# Editing a nanobody against a Nonomuraea anti-sigma factor antagonist

The surface covered by this nanobody was a mostly helical face of an anti-sigma factor antagonist from Nonomuraea, with exposed leucine and isoleucine side chains among polar and charged ones. Every structure and binding outcome described here was computed, not measured.

Target sequence: MNDSALIVGVSEEHGVLVVRLAGDLSWDNMTRWRSWLDTHLATDAKMPVLIDLSALAFLDSSGLASLITAHQRLQRAGVAMAFLHPGAPVTRWLRITGLEAHLPIFDTMDAAIPAVSSPPPPAWPRP

Starting nanobody: DVQLVESGGGSVQAGGSLRLSCAASGKTFDILMMGWFRQAPGKEREGVAAGLVGYGVTYYADSVKGRFTVSLDNAENTVYLQMNSLKPEDTALYYCAASLEYVDLSSGSGGWDYWGQGTQVTVSS

This is the structural model for those sequences.
Amino acid sequence: MNDSALIVGVSEEHGVLVVRLAGDLSWDNMTRWRSWLDTHLATDAKMPVLIDLSALAFLDSSGLASLITAHQRLQRAGVAMAFLHPGAPVTRWLRITGLEAHLPIFDTMDAAIPAVSSPPPPAWPRP
Amino acid sequence: DVQLVESGGGSVQAGGSLRLSCAASGKTFDILMMGWFRQAPGKEREGVAAGLVGYGVTYYADSVKGRFTVSLDNAENTVYLQMNSLKPEDTALYYCAASLEYVDLSSGSGGWDYWGQGTQVTVSS
Repeated sequence: MNDSALIVGVSEEHGVLVVRLAGDLSWDNMTRWRSWLDTHLATDAKMPVLIDLSALAFLDSSGLASLITAHQRLQRAGVAMAFLHPGAPVTRWLRITGLEAHLPIFDTMDAAIPAVSSPPPPAWPRP
Repeated sequence: DVQLVESGGGSVQAGGSLRLSCAASGKTFDILMMGWFRQAPGKEREGVAAGLVGYGVTYYADSVKGRFTVSLDNAENTVYLQMNSLKPEDTALYYCAASLEYVDLSSGSGGWDYWGQGTQVTVSS
């Protein structure tokens, strides 16, 4: 997906689907982004997913919701998802919502890959 | 589209307890938040309690902290409000609400996408 505000890069690394987001993730591109998620992150694929947030420059409440509900959908289907290297826009939202301790977030690929290949027990409905 | 149906309202003496339920149906998978609002006669509708679906993160109005507990059951698409140590000031029409986005509970009812019909809670002294 290469809308003018959002660039989505996809690769497979060590059996993990790596999705790299750059630019803006916001209400302006939400229809296309959610359609992309439905097409490329089908829950019957079984491959763990890692969302690389290091190049994401802007995130609004719609963009946040799209990431959170995608994680929730995959977790319910037994498919691991984690987030890599969130920058300031994302960490601000995580602090505001109180989600920081409830999402699988990693600073490096080396930490993230093993973690999603052996997913932890579901965190819901617990803190 | 999403439909919300509240139940569990009623009358109770001060100091008592009630448990409200709200069942969500329809296209519920994209709901990020569910919560409770209340409106007493002559007053503005105010946020009471809310939570993020699936994560156990909850938010409360200061006036109900320590007395009310919101919980969510993802398997049944249901949000609950356990109301303990009820006071006459808690008397109101209680509404279930749901949002596709994060909404600060203290920002009033704006931004919430779906609403129930409301259930009456009456606390007599």

Numbering runs sequentially along each chain, not by an antibody scheme. The binder initially made contact through all three CDR loops. Each candidate was built on the best design so far, called the reference, and its edits were carried forward only if it beat that design.

## 1. Binder positions 52, 56 and 102

With isoleucine in place of Leu52, glutamate in place of Gly56 and tryptophan in place of Tyr102, predicted affinity rose. In CDR2, Ile52 kept the contact with target Leu99, which binder Val57 now also reached. Glu56 rested on target Pro125, which glycine had only grazed. In CDR3, Trp102 lay against target Ile96 and Thr97, as tyrosine had. Its larger ring may have covered that patch better, but no edit could be credited alone. This candidate became the reference.

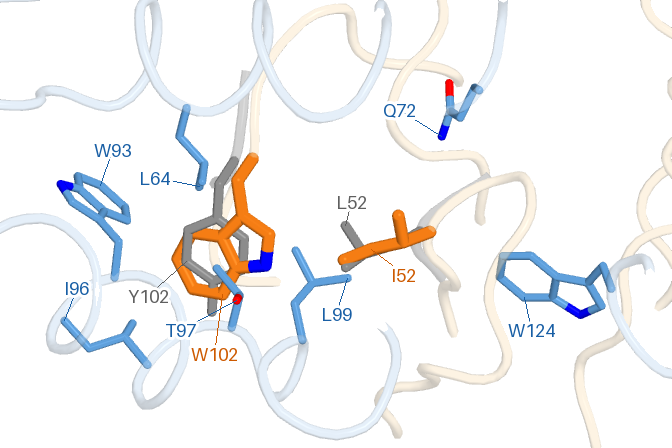
Tryptophan in place of Tyr102 and isoleucine in place of Leu52 near target Ile96, Thr97 and Leu99, with old side chains gray, new ones orange and target residues blue. The close-ups each come from a single predicted structure, whose polar contacts are dashed; a bond that most other predictions lack is treated as absent in the text.

## 2. Binder positions 32, 53 and 55

Predicted affinity fell sharply with glutamine in place of both Leu32 and Val53 and histidine in place of Tyr55. No reliable binding mode emerged. In the reference, Leu32 of CDR1 lay against target Ala65 and Ile68, and Val53's backbone hydrogen-bonded to target Gln72. Tyr55 nestled among target Ile68, His71, Gln72, Leu99 and Leu103, hydrogen-bonding to His71 and the Ile68 backbone. The more polar replacements probably suited these partly oily surroundings poorly.

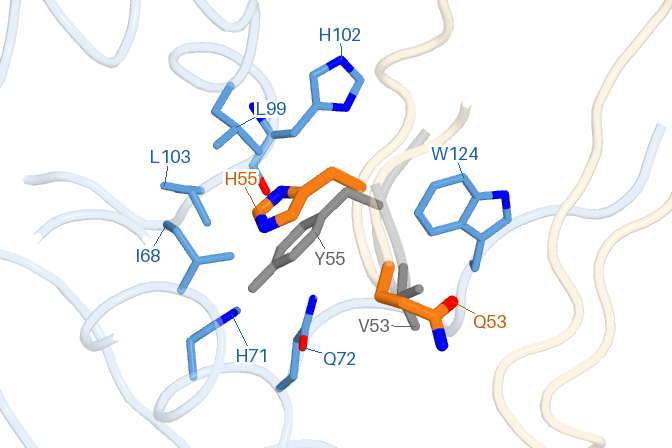
Histidine in place of Tyr55 and glutamine in place of Val53, overlaid on the reference pose near target Ile68, His71 and Gln72.

## 3. Binder positions 51 and 53

Asparagine in place of Gly51 and aspartate in place of Val53 brought a large fall in predicted affinity, and the docking became uncertain. Gly51 had no lasting target contact, and Val53 bonded to target Gln72 through its backbone. The contacts therefore explained little, though a changed CDR2 shape was possible.

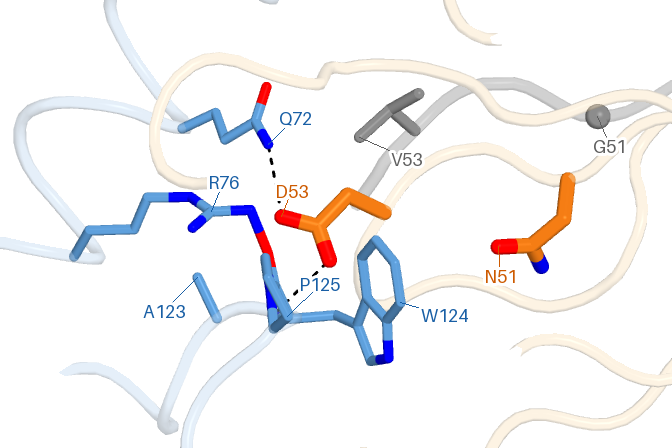
Aspartate in place of Val53 and asparagine in place of Gly51, with target Gln72, Arg76 and Trp124.

## 4. Binder positions 32, 51 and 55

This candidate had methionine in place of Leu32, serine in place of Gly51 and aspartate in place of Tyr55, and predicted affinity fell steeply. It could not be placed with confidence. Methionine kept position 32 hydrophobic, but a short, charged aspartate seemed a poor substitute for a ring lying against target Ile68, Leu99 and Leu103.

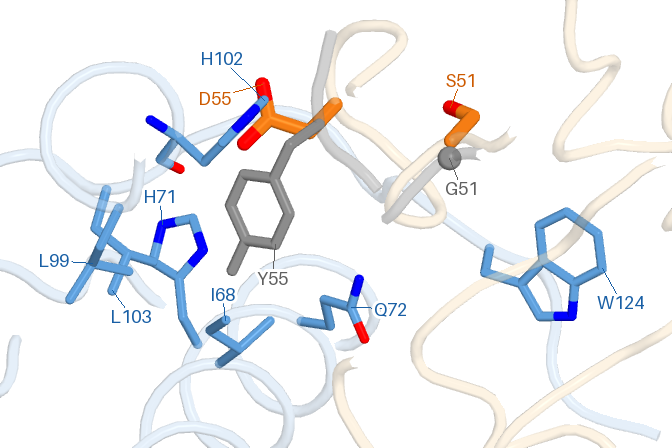
Aspartate in place of Tyr55 and serine in place of Gly51, with target Ile68, His71, Leu99 and Leu103.

## 5. Binder positions 52, 55 and 100

Phenylalanine in place of both Ile52 and Tyr55, with valine in place of Leu100, lowered predicted affinity. Phe55 retained much of tyrosine's packing but, lacking the hydroxyl, made neither hydrogen bond. Phe52 extended to target Thr97, where binder Tyr59 lost its packing. Binder Trp102 gained contact with target Trp93, while Val100, like leucine, only brushed target Ala65. The missing hydrogen bonds and crowding near target Thr97 were both plausible costs.

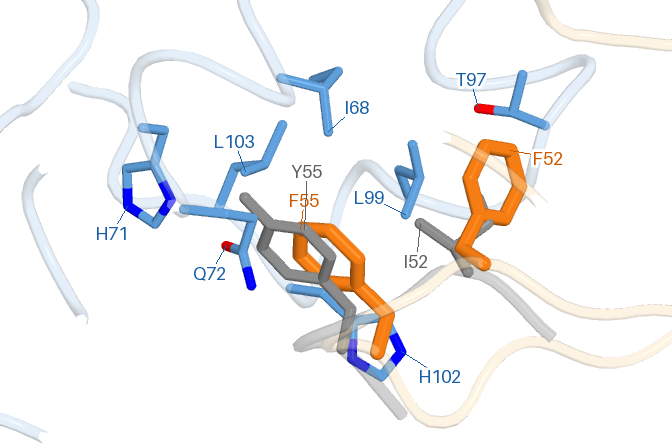
Phenylalanine in place of Tyr55 and Ile52, with target Ile68, His71, Thr97 and Leu99.

## 6. Binder positions 54 and 55

Predicted affinity fell a long way with proline in place of Gly54 and leucine in place of Tyr55. The modelled arrangement was unreliable. Gly54 had only skimmed target Gln72, but proline restricts the backbone and may have distorted the loop. Leucine could supply neither of Tyr55's side-chain hydrogen bonds.

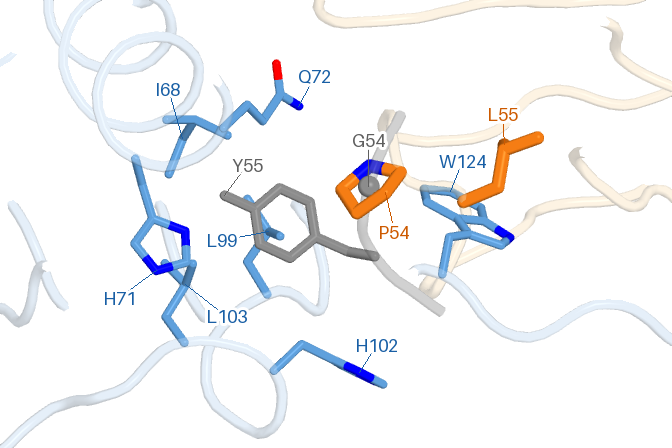
Leucine in place of Tyr55 and proline in place of Gly54, superimposed on the reference pose near target Ile68, His71 and Gln72.

## 7. Binder positions 54 and 100

Histidine in place of Gly54 and proline in place of Leu100 also caused a large fall in predicted affinity, leaving no trustworthy complex. The original residues had made only glancing contact, with target Gln72 and Ala65 respectively. Altered loop conformations in CDR2 or CDR3 seemed likelier than lost packing.

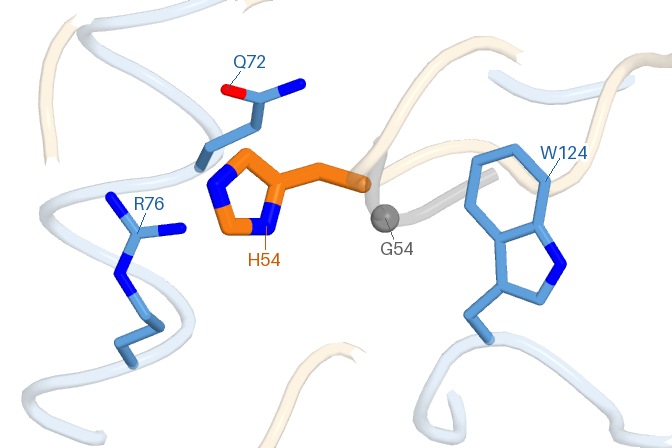
Histidine in place of Gly54, overlaid on the reference pose beside target Gln72, Arg76 and Trp124.

## 8. Binder positions 55 and 59

With glutamate in place of Tyr55 and arginine in place of Tyr59, predicted affinity fell heavily. No dependable pose was found. Tyr59 had rested on target Thr97 and hydrogen-bonded to its backbone. Both edits exchanged a ring that packed and hydrogen-bonded for a flexible, charged chain, which is costly to bury.

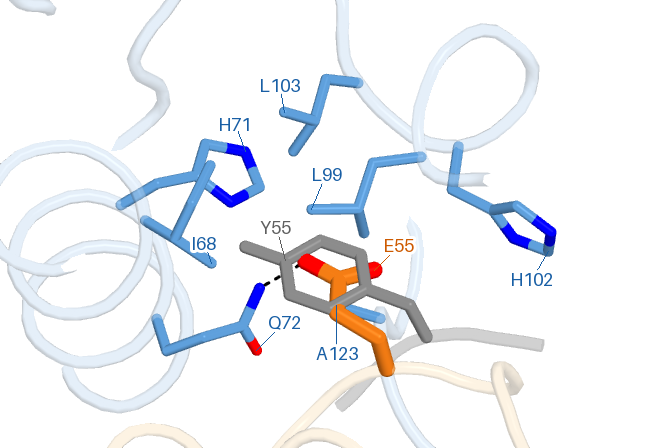
Glutamate in place of Tyr55, with target Ile68, His71, Leu99 and Leu103.

## 9. Binder positions 54 and 100

Alanine in place of Gly54 and valine in place of Leu100 sent predicted affinity far below the reference. Ala54 pressed against target Gln72 and formed a backbone hydrogen bond to it, but binder Val53 lost its own bond to that residue. Binder Tyr55 also lost its bond to the target Ile68 backbone. Val100 remained marginal, grazing target Arg34 and Ala65. Even an added methyl may have displaced CDR2, though the alanine was not tested alone.

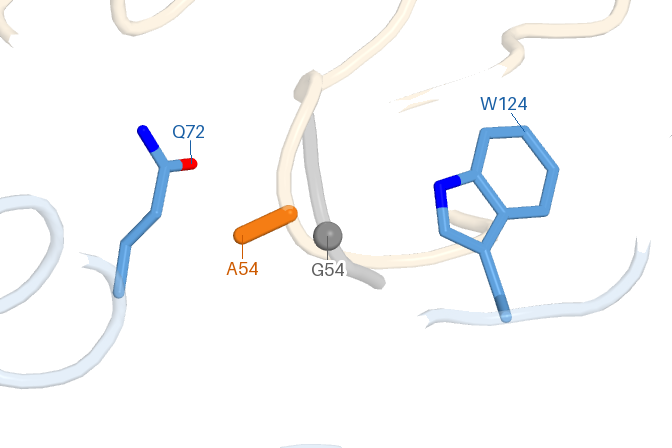
Alanine in place of Gly54, with target Gln72 and Trp124.

## 10. Binder positions 29 and 32

A steep fall in predicted affinity followed leucine in place of Phe29 and aspartate in place of Leu32. The binder's placement was uncertain. Phe29 had sat at the CDR1 edge, just reaching target Arg73 and Arg76. Aspartate was the likelier problem, since it put a charge where leucine had covered nonpolar target Ala65 and Ile68.

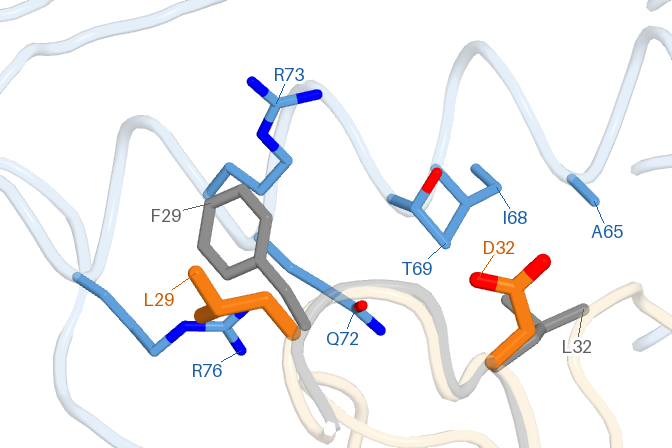
Aspartate in place of Leu32 and leucine in place of Phe29, laid over the reference pose near target Ala65, Ile68, Arg73 and Arg76.

## 11. Binder positions 57 and 101

Predicted affinity fell with leucine in place of Val57 and tyrosine in place of Glu101. Leu57 kept valine's contacts with target Leu99 and His102 and added Gly98. In CDR3, Tyr101 still lay against target Ser61 and Ser62 but lost glutamate's hydrogen bonds to both. Binder Tyr55's bond to the target Ile68 backbone also disappeared. Extra packing apparently did not replace a carboxylate well matched to two serines.

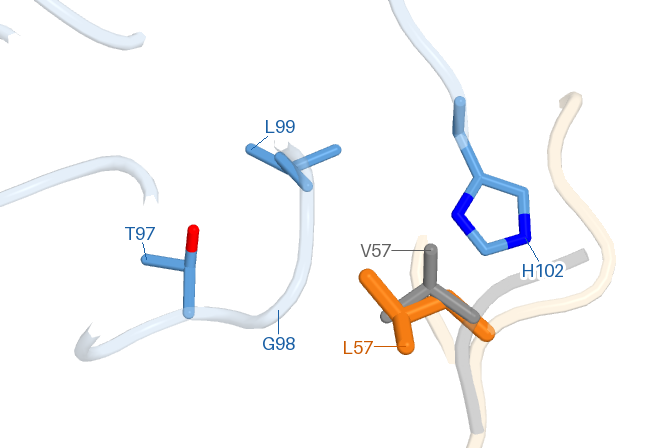
Leucine in place of Val57, with target Gly98, Leu99 and His102.

## 12. Binder positions 56 and 59

Arginine in place of Glu56 and glycine in place of Tyr59 lowered predicted affinity greatly, with no convincing docking. One edit reversed the charge beside target Pro125. The other removed the ring and hydroxyl that had engaged target Thr97. Either could have contributed.

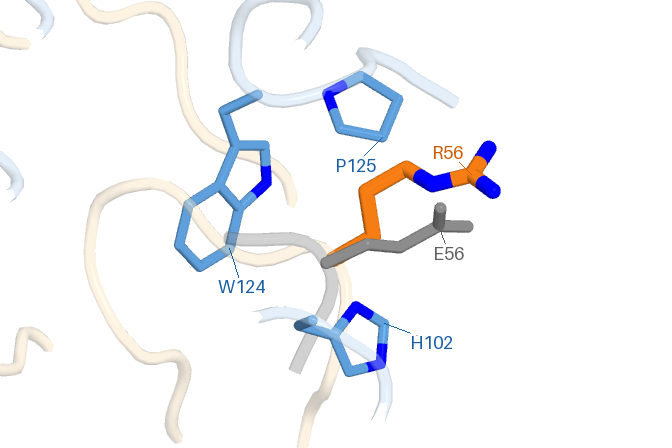
Arginine in place of Glu56, superimposed on the reference pose near target His102, Trp124 and Pro125.

## 13. Binder positions 30, 52 and 55

The edits were glutamate in place of Asp30, valine in place of Ile52 and isoleucine in place of Tyr55, and predicted affinity fell. The binder shifted on the target. Glu30 kept its charge but lost the salt bridge to target Arg34, merely grazing Thr69. The shorter Val52 no longer held target Leu99. Ile55 packed against target Gln72, Leu99 and His102 without tyrosine's hydrogen bonds, and binder Val53's backbone bond was lost too. Side-chain reach appeared to matter alongside chemistry.

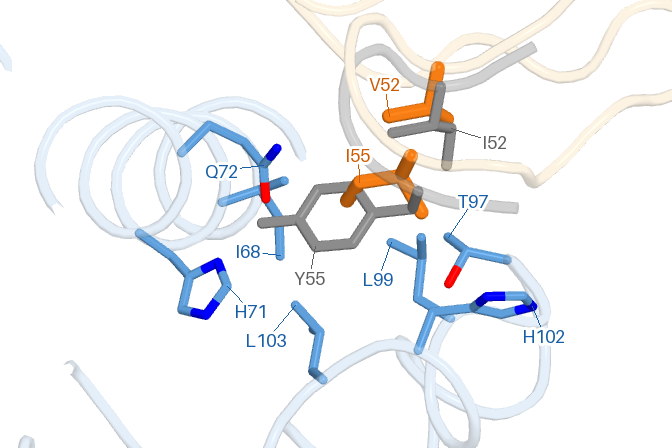
Isoleucine in place of Tyr55 and valine in place of Ile52, with target Ile68, Gln72, Leu99 and His102.

## 14. Binder positions 29 and 53

Predicted affinity held about level with aspartate in place of Phe29 and threonine in place of Val53. Asp29 stayed peripheral, brushing target Thr69 and Arg76. Thr53, branched like valine, preserved the backbone bond to target Gln72. Binder Tyr55 lost its bond to the target Ile68 backbone, suggesting that this bond alone was not decisive. Candidate 1 remained the reference.

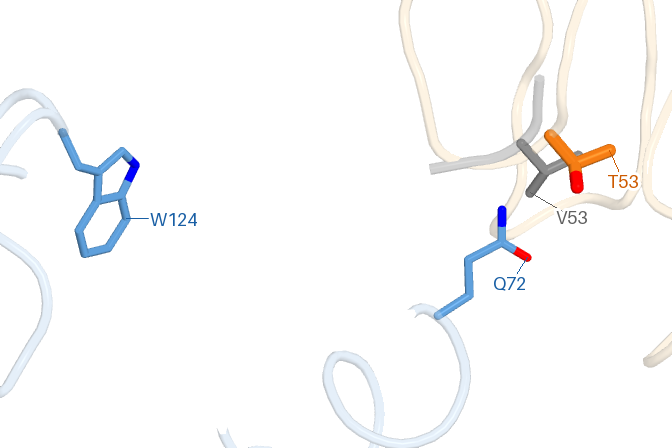
Threonine in place of Val53, with target Gln72 and Trp124.

## 15. Binder positions 29 and 110

With leucine in place of Phe29 and lysine in place of Gly110, predicted affinity rose. Leu29 only skimmed target Arg73, and position 110 in CDR3 made no lasting target contact before or after, so these contacts did not explain the gain. Leu29's presence here did strengthen the suspicion that Asp32 had harmed candidate 10. Both edits were carried into the new reference.

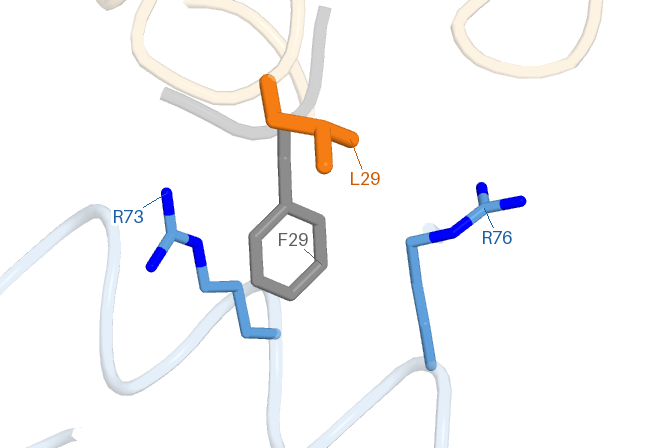
Leucine in place of Phe29, with target Arg73 and Arg76.

## 16. Binder positions 55 and 102

Tryptophan in place of Tyr55 and asparagine in place of Trp102 produced a large fall in predicted affinity. No pose could be trusted. Tryptophan was bulkier than tyrosine and lacked its hydroxyl, so it may have fitted poorly between target Ile68, His71 and Leu99. Asparagine offered little nonpolar surface for target Ile96 and Thr97.

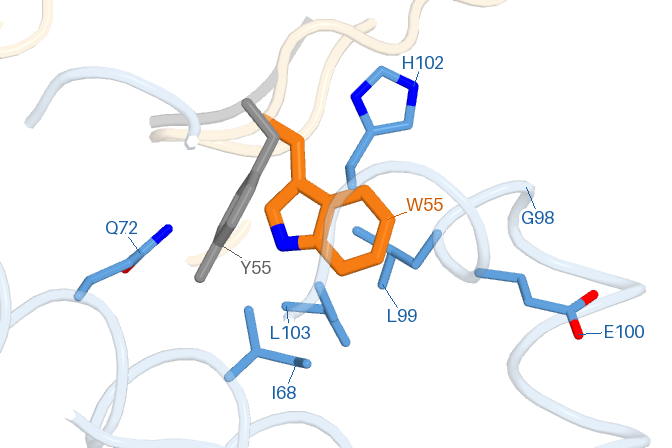
Tryptophan in place of Tyr55, overlaid on the reference pose near target Ile68, Gln72, Leu99 and Leu103.

## 17. Binder positions 29, 55 and 57

Predicted affinity fell sharply with isoleucine in place of Leu29, glutamine in place of Tyr55 and alanine in place of Val57. The binding mode was unresolved. Position 29 had little contact to lose. Glutamine lacked the ring that had lain against target Ile68 and Leu99, while alanine offered less bulk against target Gly98 and His102, so weaker CDR2 packing was a reasonable inference.

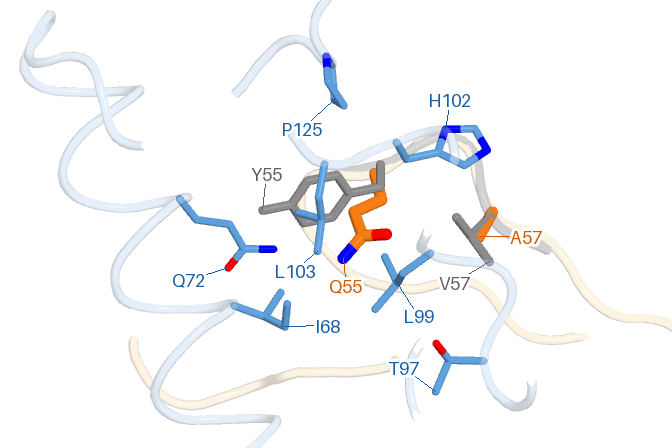
Glutamine in place of Tyr55 and alanine in place of Val57, laid over the reference pose near target Ile68, Leu99 and His102.

## The resulting design and what the predictions favored

Candidate 15 was the best overall, carrying Leu29, Ile52, Glu56, Trp102 and Lys110. Its predicted affinity was far above the starting nanobody's, although the modelled interface was only moderately confident.

Final nanobody: DVQLVESGGGSVQAGGSLRLSCAASGKTLDILMMGWFRQAPGKEREGVAAGIVGYEVTYYADSVKGRFTVSLDNAENTVYLQMNSLKPEDTALYYCAASLEWVDLSSGSKGWDYWGQGTQVTVSS

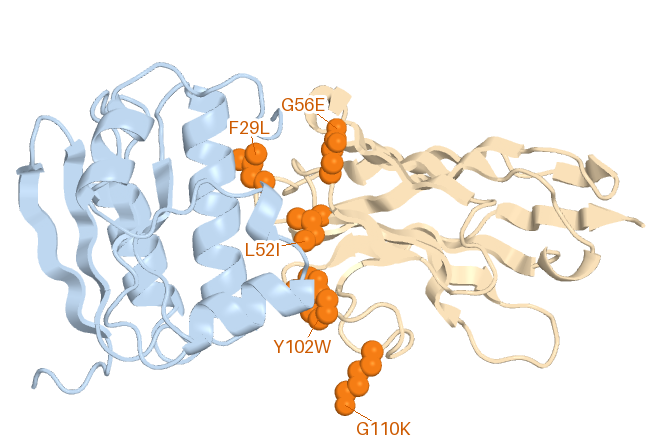
The whole final complex, with the target pale blue, the binder pale orange and side chains that differ from the start as orange spheres.

The predictions favored tyrosine at binder position 55, combining a ring against target Ile68, Leu99 and Leu103 with a hydrogen bond to His71. Every replacement fared worse, though always alongside other edits. Around it, they favored hydrophobic side chains: binder Leu32 on target Ala65 and Ile68, Ile52 on target Leu99, and Val57 on target Gly98 and His102. Binder Trp102 and Tyr59 supplied aromatic cover for the patch formed by target Ile96 and Thr97.

The preferred polar contacts came from two acids. Binder Asp30 formed salt bridges with target Arg34 and Arg73 in the final model, and binder Glu101 hydrogen-bonded to target Ser61 and Ser62. Binder position 29 tolerated varied chemistry, and position 53 accepted valine or threonine.

The predictions argued against putting charge at binder positions 32 and 55, removing the rings at 59 and 102, or replacing Gly51 and Gly54, which probably helped CDR2 keep its shape.